Side-chain replacements in a minibinder against a JAB domain protein

The starting design was a 93-residue minibinder, modelled against a JAB domain-containing protein from Lactobacillales.

Target sequence: MEKEIILQEISAVYQTKNDVKVPIKRCTNAWEVGYFFSKEIGNLTQERLVALFLNTKNEVLAYSVITQGTINQSIANPRDILQRALLTNSAGVIIAHNHPSGNLTPSEDDKRSTKRLKECCEWMGITLLDHFIVSEESHLSFASQGLL

Starting design: MTARERRRRNFQRFAEVMGMSPDEFVEYLRNLYRRIARDESGLRSIIIRVLGNGREYWLIAHLEDGLLFLILLDADSNLVAPIFVDADGRVVN

The predicted pose of the binder on its target:
């Protein structure tokens, strides 16, 4: 208890990403959102977890890549999502990840992490609106499957 | 366990992780509340990585409707403790 404790305050900055275009201004149509994610990450050979951060009108405030590369899992870590959502003053979040196999069936880890993320978001006044699993031409919505 | 007992346990856990005595932690929470409430940028949250004793924790604080809601997460993002705090740094329900 008497050992040195270091406090590091986290800040965020916006970066303009010229290679990502988010054509959706307001996320009101689940198919349209799922289609966007399919086109954005559905054909990737490695799993990538991404998020859209939304205001109270479901308008897109930011898009972020959460995890990518050599990580074997696209588990939605509440810390990473909450950090971005709170530092952008977001009211809602939609997450998505791809399955390179093309099989859209959620894993048990996907289900467990989504439930945990939803709970953490609710504590902070943020709504997890949906989680999409995507492939190049198809998508699955957790909300539509009653998994949210 | 009663809500009062849970609040006391959560408060003690926060203070322990932050390396503060109970009185130090009350004053810390009061100052944190005021700092967030007075932030002119419109940001209502502070996120602090807490390192010590070979452990890593994340303190996430969000001010809404006059109450500062804090959660403490461990390195694996497991919820360790939540508390609600008023403007005087006092833990409330």
């Amino acid at each position: 208890m008497e050992k040195e404790i270091i406090l590091q305050e986290i800040s965020a900055v916006y970066q303009t990403k010229n290679d990502v275009k988010v054509p959706i201004k307001r996320c009101t149509n689940a198919w349209e959102v799922g289609y966007f994610f399919s086109k954005e990450i559905g054909n990737l050979t490695q799993e990538r977890l991404v998020a859209l951060f939304l205001n109270t009108k479901n308008e897109v405030l930011a898009y972020s890549v959460i995890t990518q590369g050599t990580i074997n899992q696209s588990i939605a870590n509440p810390r990473d999502i909450l950090q971005r959502a709170l530092l952008t003053n977001s009211a809602g979040v939609i997450i998505a990840h791809n399955h390179p196999s093309g099989n859209l069936t959620p894993s048990e880890d996907d289900k467990r992490s989504t439930k945990r993320l939803k709970e953490c978001c609710e504590w902070m006044g943020i709504t997890l609106l949906d989680h999409f699993i995507v492939s190049e031409e198809s998508h699955l919505s957790f909300a539509s499957q009653g998994l949210l | 366990m009663t809500a009062r007992e849970r609040r006391r346990r959560n408060f003690q856990r926060f203070a322990e992780v932050m390396g503060m005595s109970p009185d130090e932690f009350v004053e810390y929470l009061r100052n944190l509340y005021r700092r967030i409430a007075r932030d002119e940028s419109g940001l209502r949250s502070i996120i602090i990585r807490v390192l010590g004793n070979g452990r890593e924790y994340w303190l996430i604080a969000h001010l809404e409707d006059g109450l500062l809601f804090l959660i403490l997460l461990d390195a694996d993002s497991n919820l360790v403790a939540p508390i609600f705090v008023d403007a005087d740094g006092r833990v409330v329900n």

All structures and binding outcomes here were computed, with no experimental measurements behind them.

The binder's first strand lay alongside the target's N-terminal strand, with binder I47, R49 and L51 forming backbone hydrogen bonds to target I10, Q8 and I6. From the binder's helices, M18 rested on target L7 and R35 formed a salt bridge with target E9. The second and third strands covered a helical surface of the target, including L82, L86, W123 and M124, while binder loops reached target N77, N89 and R116.

1. The first variant carried R35→M, in the binder's second helix, where arginine had paired with target E9. Predicted affinity was far lower, and the starting design was kept. The variant could not be placed reliably on the target, so no contacts were available to explain the drop, and it could not simply be assigned to the missing salt bridge.

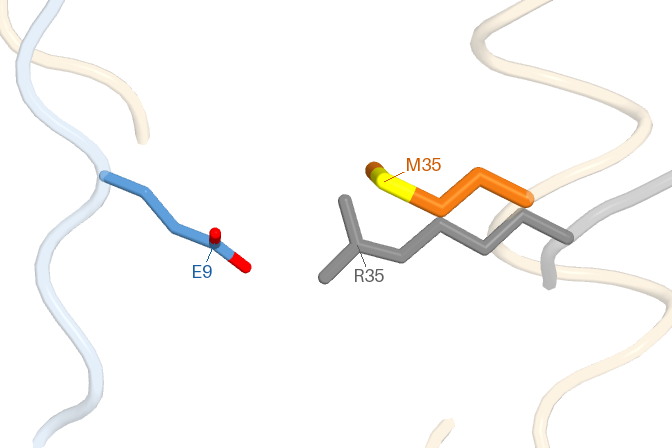
Binder R35→M beside target E9, with the old side chain in gray, the new one in orange and target residues in blue. Here and below, any dashes link polar atoms that lie close in one sampled model; the discussion ignores those that don't recur across predictions.

2. The replacement F69→R changed a third-strand residue whose ring had rested on target W123 and M124. It was predicted to strengthen binding greatly, giving a new best design so far. Arginine stayed against M124 and added a hydrogen bond to the backbone of W123. Nearby, binder F84 took over from L79 against target W123, and binder H62 lost contact with target M124. Arginine probably suited this site because its aliphatic stem can cover nonpolar surface while its tip reaches a backbone carbonyl.

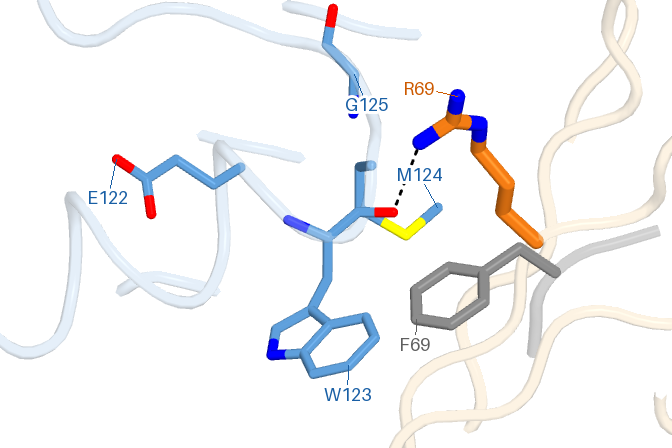
Binder F69→R with target E122, W123, M124 and G125.

3. In the binder's second strand, E56→D shortened an acidic side chain that had only grazed target R79. Predicted affinity was essentially unchanged, and glutamate stayed. Aspartate made no lasting target contact. Binder R49 lost its side-chain contacts with target Q8, while binder L51 and R55 met target Q8 and I5, respectively, so gains and losses may have cancelled.

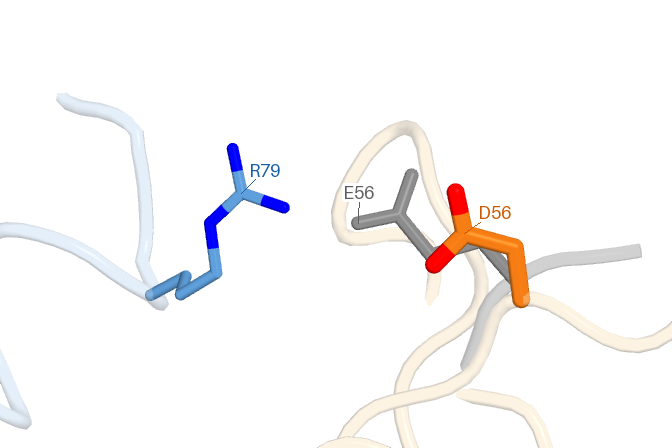
Binder E56→D near target R79.

4. The replacement I47→V trimmed a first-strand residue that had shared a backbone hydrogen bond with target I10 and lain against I10 and Q83. Binding was predicted to be about as strong as for the best design so far, which kept isoleucine. Valine preserved these contacts and also touched target L87. Both residues are nonpolar and branched at the beta carbon, which suits a strand and probably made them interchangeable here.

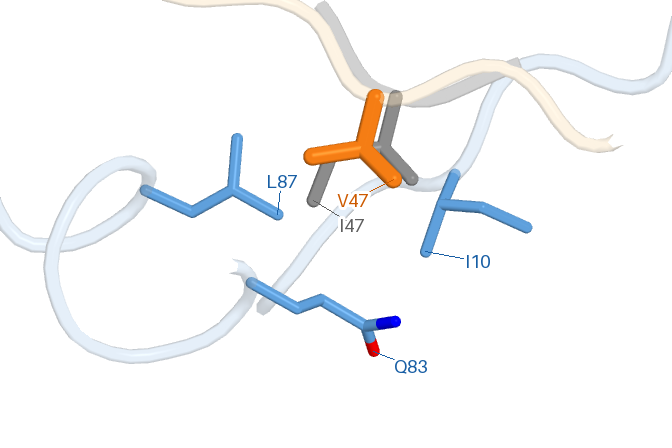
Binder I47→V with target I10, Q83 and L87.

5. In the third strand, I71→V removed a methyl group from a side chain lying against target W123 and M124. This was predicted to weaken binding and was not carried forward. Valine touched the same residues, so the contacts alone did not explain the loss. A looser fit of the smaller side chain was one possibility.

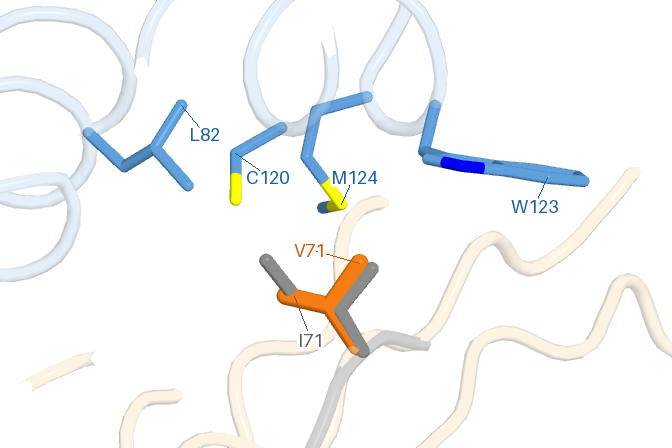
Binder I71→V among target L82, C120, W123 and M124.

6. The replacement L51→R put a charge on the first strand, where leucine had bonded to target I6 through the backbone. Predicted affinity was lower, so leucine remained. The backbone bond survived and binder E56 gained a salt bridge with target R79, but binder R49 lost its side-chain hydrogen bond to target Q8. A second arginine so close on the same face of the strand may have disturbed R49, although that bond had also disappeared in variant 3 without evident cost.

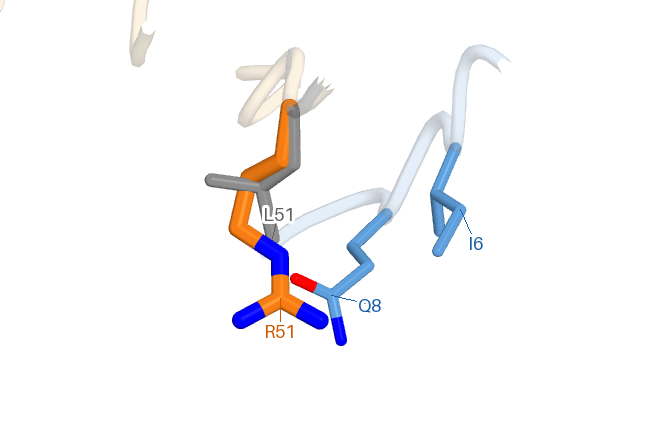
Binder L51→R beside target I6 and Q8.

7. This variant combined G42→F/I47→D/F84→A. Binder G42, in a loop, had brushed target N89; I47 had lain on target I10 and Q83; and F84, in the fourth strand, had rested on target W123. The combination was predicted to weaken binding severely and was dropped. No dependable bound arrangement emerged. Burying a charge beside target I10, removing a ring from W123 and restricting a glycine loop were all plausible costs, but their effects could not be separated.

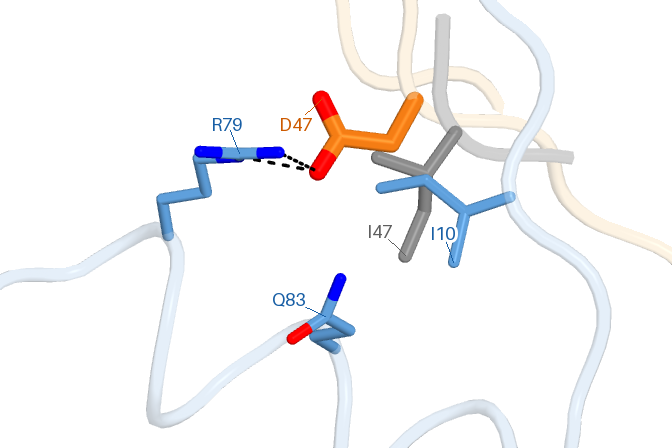
Binder I47→D with target I10, R79 and Q83.

8. In the loop after the binder's first helix, G19→L added a side chain where glycine had scarcely reached target I5. Predicted affinity was higher, and this became the best design so far, now carrying L19 and R69. Leucine lay across target K3, E4 and I5, and binder V50 also met I5. The likely benefit was nonpolar coverage of the target's N-terminal segment, which glycine could not supply.

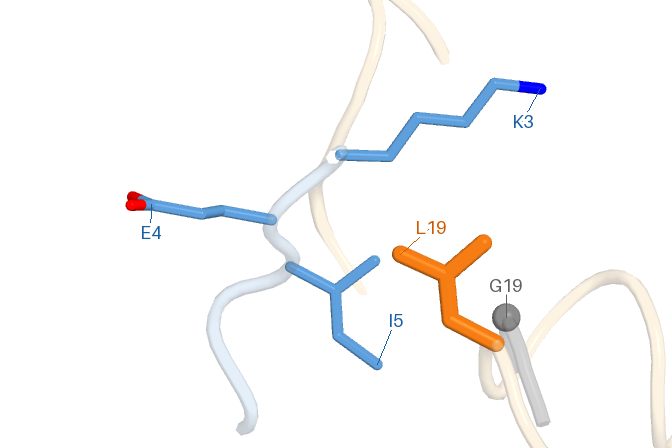
Binder G19→L with target K3, E4 and I5.

9. The replacement R35→S put a small polar residue in place of the helix arginine paired with target E9. Predicted affinity hardly moved, and arginine was retained. Serine had no persistent target contact, suggesting that the salt bridge was dispensable, at least in this design. The contrast with methionine in variant 1 may have reflected either the side chain itself or the replacements adopted in between.

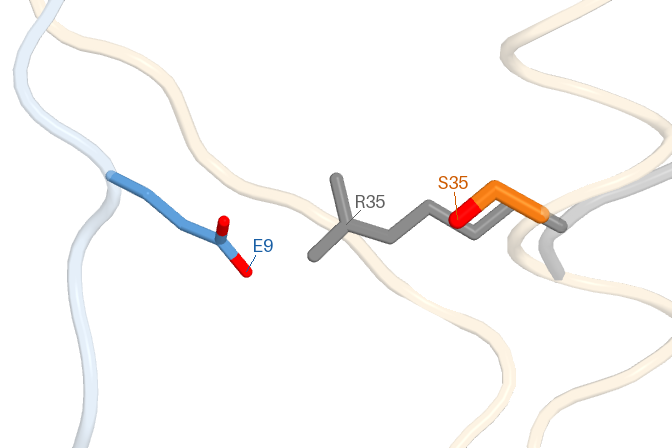
Binder R35→S near target E9.

10. In the fourth strand, P82→I replaced a proline that had sat against target W123. The variant had much lower predicted affinity and was set aside. Isoleucine still touched W123, but binder I60, L73 and S77 lost their packing against target L82, R79 and P78, respectively, while binder A75, S77 and L79 formed new contacts. Proline restricts backbone geometry, so it may have held this region in a shape that fitted the target's helices.

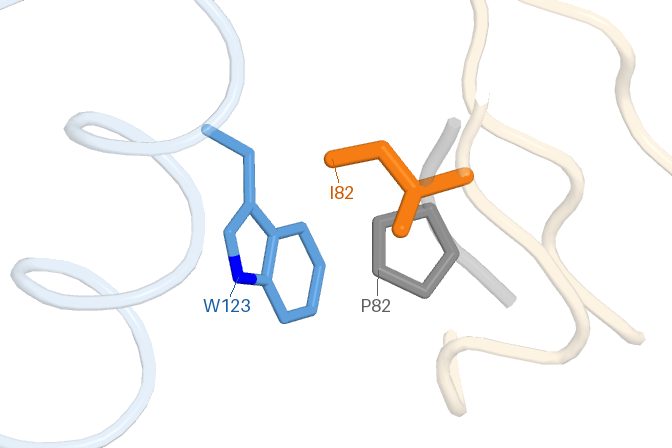
Binder P82→I beside target W123.

11. With I71→F, an aromatic ring replaced the third-strand isoleucine that had contacted target W123 and M124. Binding was predicted to weaken sharply, and isoleucine stayed. Phenylalanine kept both neighbours and also reached target L82 and C120, but binder D76 lost its hydrogen bond to target R116, and binder S77 came away from target P78 and R79. The ring probably crowded the site and displaced the loop. Taken with the valine variant, this suggested a narrow size preference.

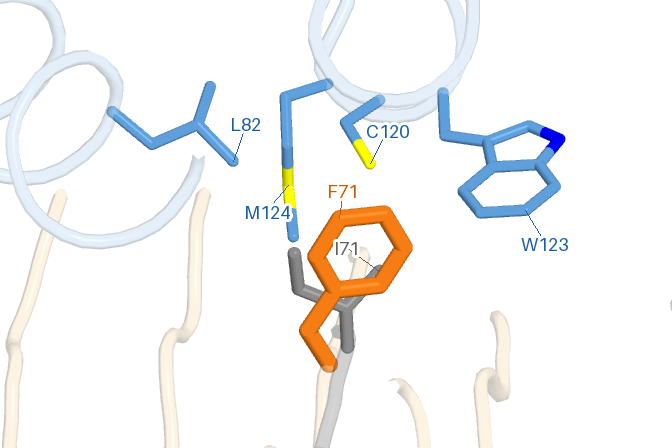
Binder I71→F among target L82, C120, W123 and M124.

12. The replacements M18→L/R49→Q/R69→E came together. Binder M18, in the first helix, had rested on target L7; R49 had held target Q8 through backbone and side chain; and R69 had bonded to the backbone of target W123 while touching M124. Predicted affinity fell far below that of the best design so far, and none was kept. Binder L18 and E69 made only glancing contacts, and Q49 retained just its backbone bond. Glutamate normally cannot donate a hydrogen bond to a carbonyl, which may have mattered, but all three sites lost contact and none could be singled out.

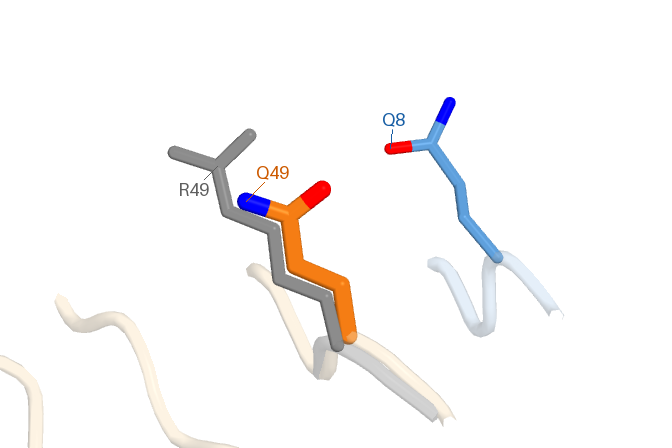
Binder R49→Q beside target Q8.

13. At the binder's C-terminus, N93→A replaced an asparagine in marginal contact with target W123. No appreciable change in binding was predicted, and asparagine remained. Alanine did not consistently reach the target, so this terminal side chain probably contributed little.

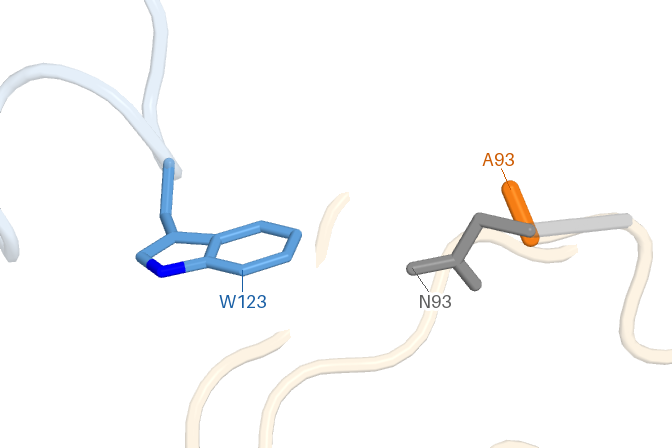
Binder N93→A near target W123.

14. Another variant combined I60→L/E64→Q/F84→I. In the binder's second strand, I60 had touched target L82 and E64 had skimmed target M124 and G125, while fourth-strand F84 had lain on target W123. The set was predicted to strengthen binding and became the best design so far. Binder L60 spanned target L82, L86 and M124, Q64 hydrogen-bonded to the backbone of target G125, and I84 stayed on W123. Binder H62 also bonded to the backbone of target M124, and the backbone of binder R44 to target N89. Fuller nonpolar packing and added hydrogen bonds probably helped, though no replacement was tested alone.

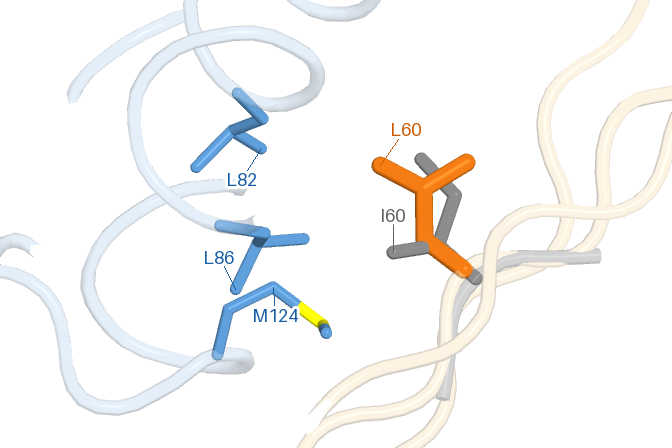
Binder I60→L with target L82, L86 and M124.

15. The replacement L51→I changed the branching of the first-strand residue paired with target I6. Predicted affinity stayed about level, and leucine was kept. Isoleucine made the same backbone hydrogen bond, which presumably depended little on which of these similar side chains was present.

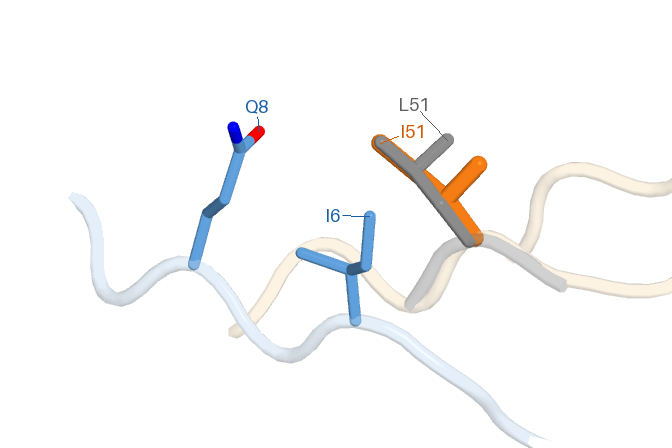
Binder L51→I beside target I6 and Q8.

The best design overall was variant 14, which carried G19→L/I60→L/E64→Q/F69→R/F84→I. Its predicted affinity was far higher than that of the starting design, and its interface was modelled with confidence.

Final design: MTARERRRRNFQRFAEVMLMSPDEFVEYLRNLYRRIARDESGLRSIIIRVLGNGREYWLLAHLQDGLLRLILLDADSNLVAPIIVDADGRVVN

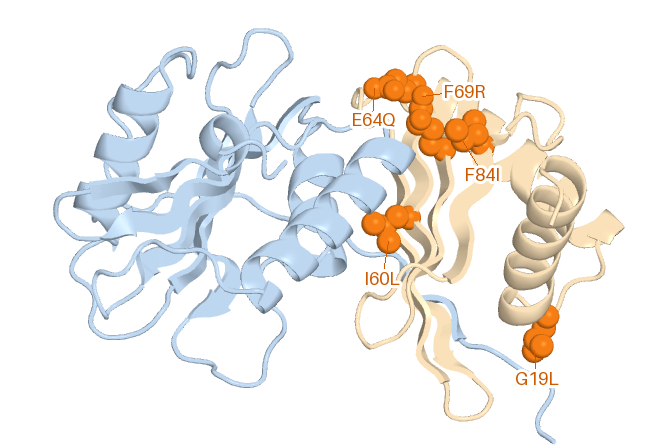
The whole final complex, with the target in pale blue, the binder in pale orange and the side chains that differ from the start as orange spheres.

For this target, the predictions favored a binder that paired with the N-terminal strand through positions 47, 49 and 51 and covered the helical patch of target L82, L86, W123 and M124. Along the binder's strand, isoleucine or valine served at 47 and leucine or isoleucine at 51, with leucine at loop position 19 extending the nonpolar contact. Over the patch, they favored isoleucine at 71, proline at 82 and arginine at 69, which reached the target's backbone. Binder L60, Q64 and I84 were favored as a group, while positions 56 and 93 tolerated the replacements tried.

The predictions argued against shrinking or enlarging binder residue 71, putting isoleucine at 82 or arginine at 51, and using methionine at 35, although serine was tolerated there. Acidic residues at 47 and 69 were suspect, but appeared only in combinations. Overall, the predictions favored side chains that added contact while leaving neighbouring loops seated on the target.